How does a nanobody grip a helical surface where greasy side chains sit among charged ones? That is the problem posed by this site on ribonuclease VapC from Chloroflexota, where leucines, valines and aromatic rings lie beside lysines, arginine and glutamate. The structures here are predictions, and every effect on binding is computed from them rather than measured.

The target sequence: MNEVILDTDILSEVLKGKDKAVYEQATAYQTAVGHLTTTTITLMEIVFGLQRRQQQEALTAVLRFVKQGKLIALPFDNRCAILAGELYAKLEGTGQRIGQANTMIAATAVVYQLPLITGNQRHYQRIAGQGYNLTMSNWRES

The starting nanobody, numbered sequentially rather than by an antibody scheme: EVQLVESGGGLVQAGGSLRLSCVASGITVIRSSLAWYRQPPGNERDWVATILSILSDQADSVKGRFTVSRDNAKNTLYLQMNSLEPEDTATYYCWDEDRKIWGQGTLVTVSS

Here is the predicted structure of the unmutated complex.
Amino acid sequence: MNEVILDTDILSEVLKGKDKAVYEQATAYQTAVGHLTTTTITLMEIVFGLQRRQQQEALTAVLRFVKQGKLIALPFDNRCAILAGELYAKLEGTGQRIGQANTMIAATAVVYQLPLITGNQRHYQRIAGQGYNLTMSNWRES
Amino acid sequence: EVQLVESGGGLVQAGGSLRLSCVASGITVIRSSLAWYRQPPGNERDWVATILSILSDQADSVKGRFTVSRDNAKNTLYLQMNSLEPEDTATYYCWDEDRKIWGQGTLVTVSS
């Protein structure tokens, strides 16, 4: 089973457990791989959402999962920063901005050479259209 | 009304095993952040294990010996306890982290 990166909308849904398709996909993945993988940008967004909603116990659980390696947040390192800067300039120059956080997440996925699981495929397709190797899929069903 | 009812405690010899159950009503265990805590005699409640959606974690003192799981069809949380030690003697509680609700507890006594 190949490792994948969970985007913010997908990881948020995994934690909520409301979408059956996302839950089943996440369960099969975690059983095969043994952990979940995301980015530090997504971790920031999850922490922000939980903190603003005053969900302190859920926040504590997420932080335990990170500490114990059950949820791995891939660092936004120098390689990611350099690529994100290049992507941001290219997308701005063509009027195709997808937002700073999304650009950073995409850069991380490209650098680590991992598929991105997201419900925002249209945003990230703009990155693939710039010639970068970014594979995407979506765990949601309607 | 939300209720958590623990069972499966008892007297067991060191090295033995027990499986604790926490039957939930008024909530759905698959969508809840649930935990096991234990209270040794004369002490505070200590965290034992947590399950949130598909993720779980255990305290270092029980890692490799205890496993938390659930049966969604029975709306039940489990704690499988293996290789029990006298230090595991405690009242074990099920906890709903989202709603701040405790079960009534089930006593586990591990004899040497």

This design is our first lead. Its CDR2 loop supplies most of the contact, with L52, S53, I54 and L55 facing a patch that includes the target's V14, L15, Y23, L36 and F65.

What happens with T50→E, I54→F, S56→F and D57→W in CDR2? The combination is expected to hurt. No reliable binding pose emerges. I54 had nestled among the target's V14, Y23, A26, T27, Q30 and L36, while the other three only grazed the surface. Three new aromatics may crowd the loop.

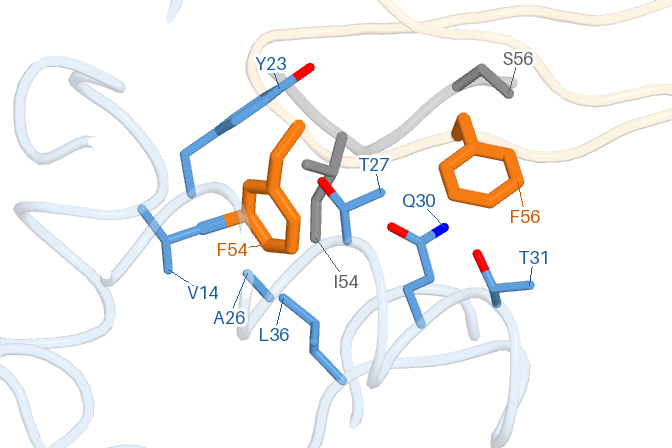
I54→F and S56→F near the target's V14, Y23 and L36, with old side chains gray, new ones orange and target residues blue. The close-ups each come from a single predicted structure, whose polar contacts are dashed; a bond that most other predictions lack is treated as absent in the text.

What about T50→S, L55→T and D57→Y? These are also expected to hurt, and the model cannot confidently place the nanobody. L55 had rested against the target's F65, and a small polar threonine may cover that ring poorly.

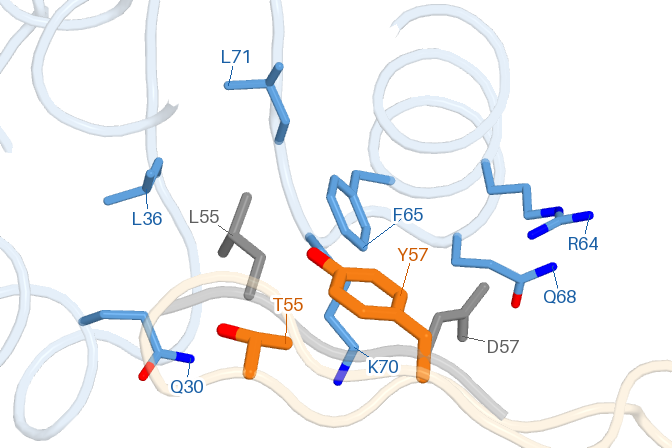
D57→Y and L55→T, laid onto the earlier pose, near the target's L36, R64 and F65.

How does D57→S fare alone? It is expected to help greatly, and becomes the current lead. Aspartate only brushed the target's R64, F65, Q68 and K70. Serine settles against F65, and the backbone of binder Q58 gains a hydrogen bond to the target's Q68. A small neutral residue probably lets the loop lie closer.

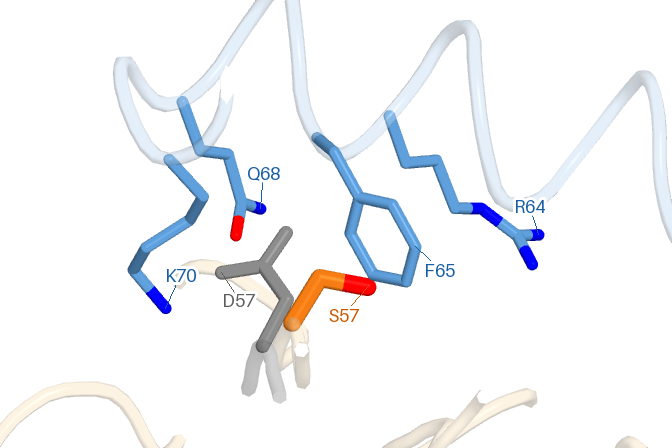
D57→S beside the target's R64, F65, Q68 and K70.

What do S53→K, S56→I and S57→D do? Expect them to hurt badly. Binder S53 had hydrogen-bonded to the target's V14 backbone and touched L15, and binder S56 had a backbone bond to the target's K70. Now no pose is trustworthy. Lysine may not fit the serine's space, and the return to aspartate undoes the previous gain.

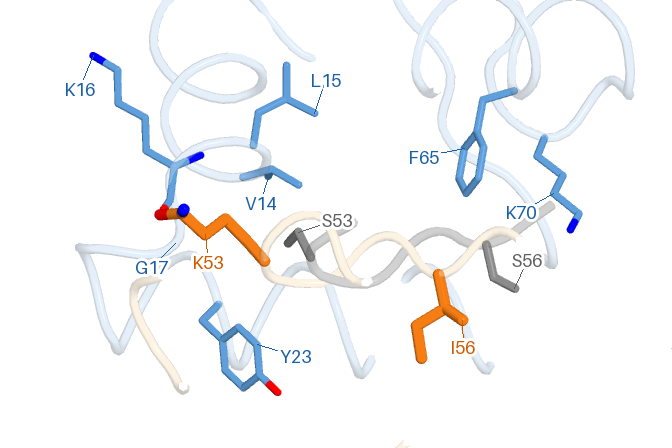
S53→K and S56→I near the target's V14, L15 and K70.

And S53→G with I54→V? This pair is expected to hurt. Glycine has no hydroxyl, and the bond to the target's V14 disappears. Valine keeps the target's Y23, A26 and T27 but loses V14, Q30 and L36. Binder L52 picks up the target's L15, apparently too little compensation.

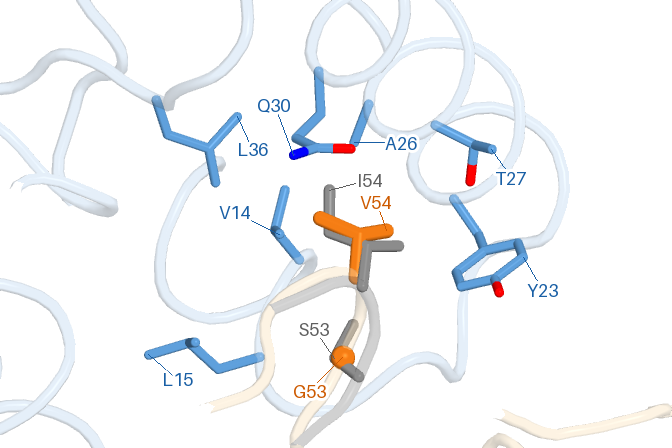
I54→V and S53→G with the target's V14, L15, Y23 and L36.

What does I30→A do in CDR1? It is expected to make little difference, so the current lead stays. Isoleucine touched the target's Y23, whereas alanine makes no lasting contact. That hydrophobic touch seems to contribute little.

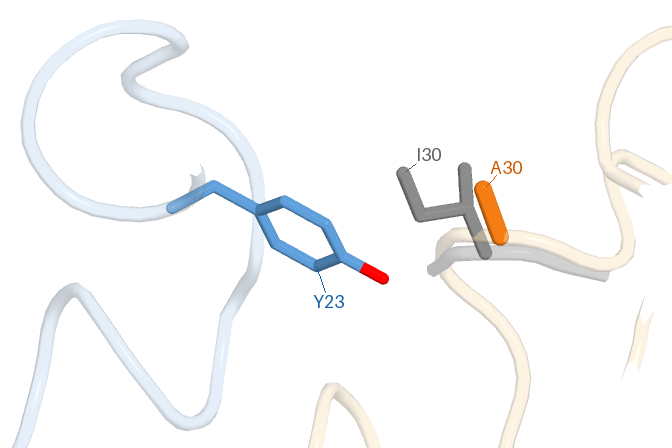
I30→A beside the target's Y23.

How about I30→F, I54→T, L55→H and S56→L? The variant is expected to hurt severely, and it has no dependable pose. Binder I54 and L55 had covered the target's Y23, L36 and F65. Making both more polar plausibly weakens that hydrophobic core, though the four effects cannot be separated.

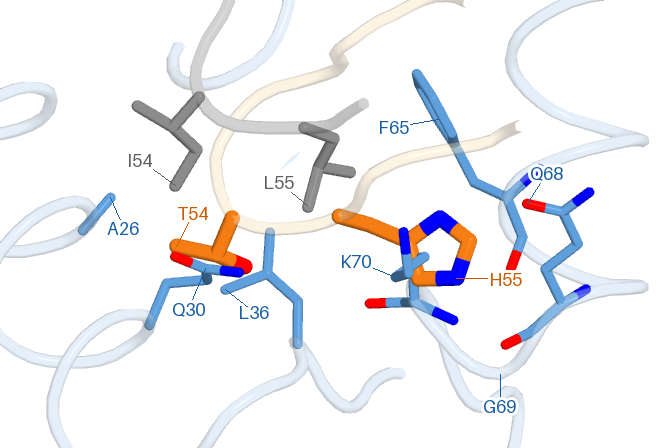
I54→T and L55→H, laid onto the earlier pose, near the target's A26, L36 and F65.

What comes of I54→S, L55→K, S57→R and, in CDR3, E97→K? They too are expected to hurt a great deal, leaving the binding mode unresolved. Binder E97 had touched the target's E57, so lysine might seem a natural partner. But the variant also strips two hydrophobic side chains from CDR2 and puts a long cation where serine met the target's F65.

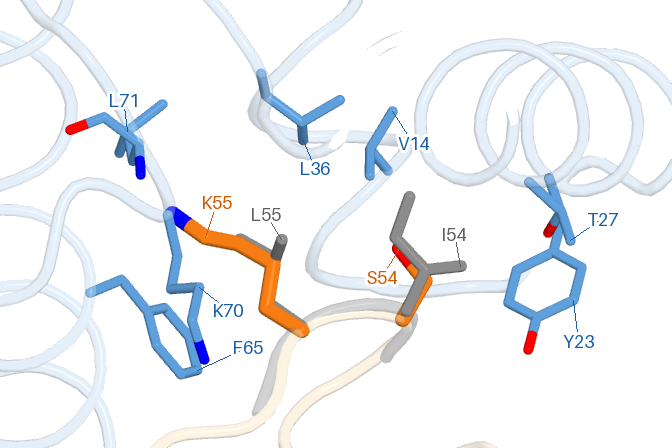
I54→S and L55→K, laid onto the earlier pose, near the target's Y23, L36 and F65.

Where do L52→Y and L55→E take us? They are expected to hurt heavily, with no convincing complex. Both leucines had leaned on the target's F65. Burying a carboxylate there would probably be costly, and tyrosine's hydroxyl would need a partner too.

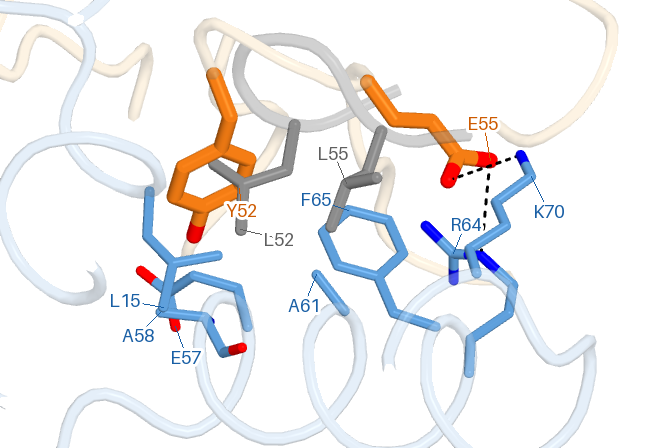
L52→Y and L55→E near the target's L15, A61, F65 and K70.

What of L52→W, I54→H and Q58→H? Again, expect them to hurt sharply. The old residues met the target's F65, the patch around Y23, and Q68, respectively, but the new ones cannot be placed with confidence. A polar ring may suit the I54 niche poorly, though any of the three could be responsible.

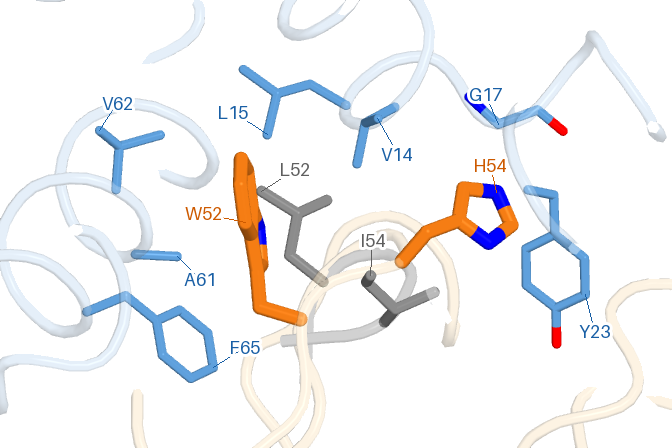
I54→H and L52→W near the target's V14, L15, Y23 and F65.

How do S56→N and Q58→R perform? The pair is expected to hurt. Both keep their backbone hydrogen bonds, to the target's K70 and Q68 respectively, so the contacts do not explain the decline.

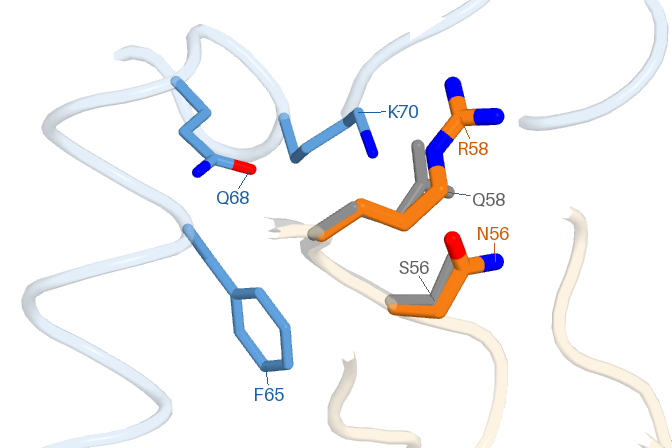
S56→N and Q58→R with the target's F65, Q68 and K70.

What if I30→R accompanies I54→V? This variant is expected to help, and takes over as the current lead. Arginine keeps contact with the target's Y23 and reaches the G17 backbone with a hydrogen bond. Valine retains all of isoleucine's partners except V14. Binder L52 also gains the target's L15, and framework N72 bonds to the target's Y23. Valine can evidently work here, which casts suspicion on glycine in the earlier pairing.

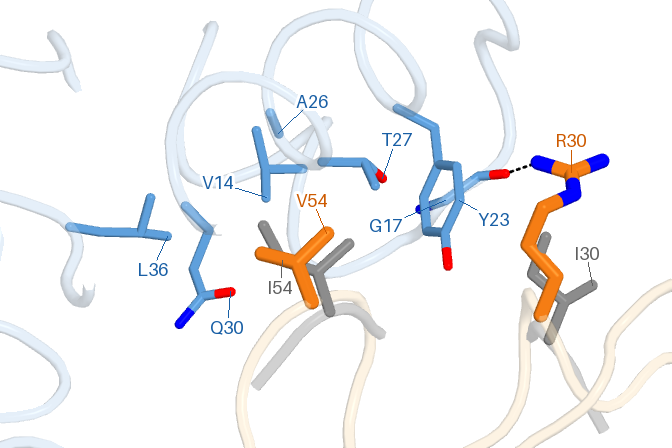
I54→V and I30→R with the target's G17, Y23, T27 and L36.

What follows from L55→K and K100→H? They are expected to hurt greatly, and no credible pose remains. Binder K100 only skimmed the target's E57, while L55 lay against the target's L36, F65 and K70. The likelier cause is lysine at binder position 55, which brings charge onto hydrophobic surface beside another lysine.

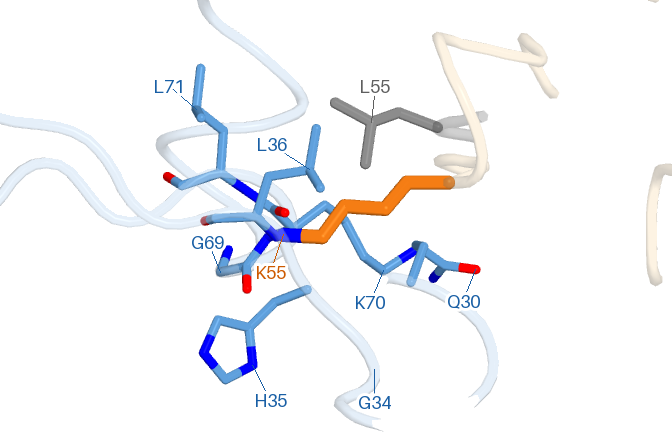
L55→K, laid onto the earlier pose, near the target's Q30, L36 and K70.

How about R31→E, L52→W and E97→D? Together they are expected to help, giving a new current lead. Arginine had hovered near the target's K16 and K18, and glutamate replaces like charges with a salt bridge to K18. Tryptophan keeps leucine's contacts with the target's L15 and F65, adds L50, A58 and V62, and hydrogen-bonds to the L15 backbone, as its ring NH allows. Its earlier setback therefore probably owed much to its companions. Binder D97 still touches the target's E57.

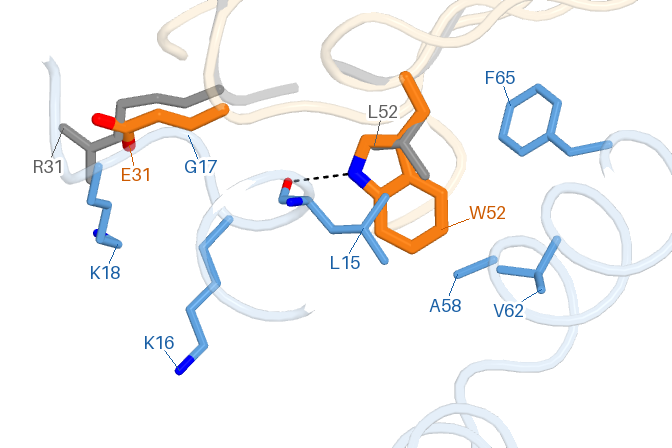
L52→W and R31→E with the target's L15, K18, V62 and F65.

What about V29→I, S33→L, S56→T and D97→I? This set is expected to help, and it becomes the current lead. Binder S33 barely reached the target's A61, whereas leucine sits against the target's A58. Isoleucine at binder position 97 keeps contact with the target's E57, perhaps easing acid-to-acid repulsion, and binder W95 gains a hydrogen bond to that glutamate. Binder T56 preserves the backbone bond to the target's K70, and position 29 still makes no steady contact.

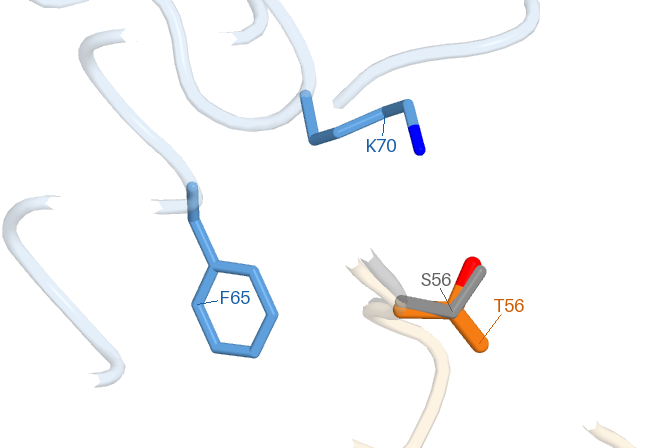
S56→T beside the target's F65 and K70.

What do V54→T and S57→D do? Expect them to hurt badly. Threonine is shaped like valine but polar, and it loses the target's Y23 and L36. Aspartate keeps the target's F65 and forms a salt bridge with R64, while binder Y37 and K63 gain hydrogen bonds. Yet binder Q58 loses its bond to the target's Q68, and binder K100 its salt bridge to the target's E57. The new polar contacts apparently cannot repay these losses.

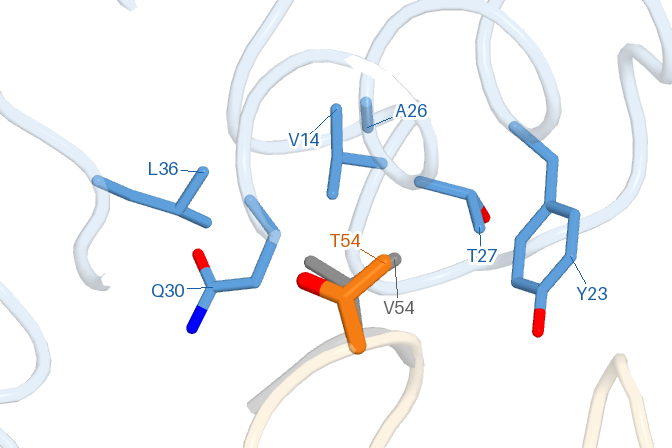
V54→T with the target's Y23, A26, T27 and L36.

The best design is therefore the lead completed by V29→I, S33→L, S56→T and D97→I. It also carries I30→R, R31→E, L52→W, I54→V and D57→S, has a confidently modelled interface, and is predicted to bind far better than the start.

Its sequence: EVQLVESGGGLVQAGGSLRLSCVASGITIRESLLAWYRQPPGNERDWVATIWSVLTSQADSVKGRFTVSRDNAKNTLYLQMNSLEPEDTATYYCWDIDRKIWGQGTLVTVSS

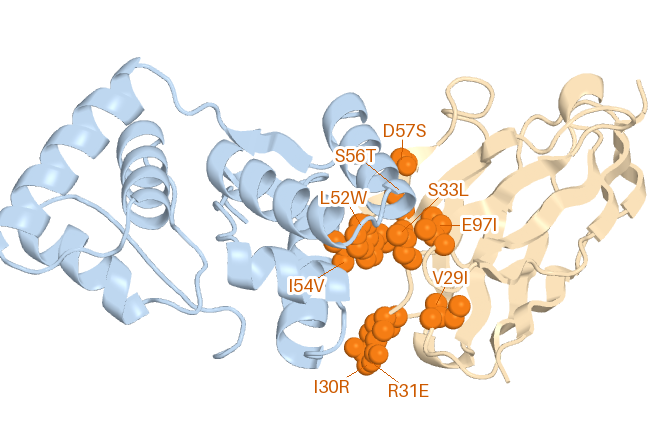
The final complex, with the target pale blue, the binder pale orange and side chains that differ from the start as orange spheres.

So what does this target want? The predictions favor a hydrophobic CDR2 core: tryptophan at binder position 52 against the target's L15, V62 and F65, valine or isoleucine at 54 beside Y23, and leucine at 55 over L36 and F65. They favor small residues around it, with serine at binder position 53 bonding to the target's backbone, serine or threonine at 56, and serine at 57, the only gain isolated by a single substitution.

At the rim, the favored design pairs binder R30 with the target's G17 backbone, binder E31 with the target's K18, and binder L33 with the target's A58. It surrounds the target's E57 with binder W95, I97 and K100. The predictions argue against polar or charged side chains at binder positions 54 and 55, bulk at 56 and 57, and aspartate at 57, even when it finds a salt bridge.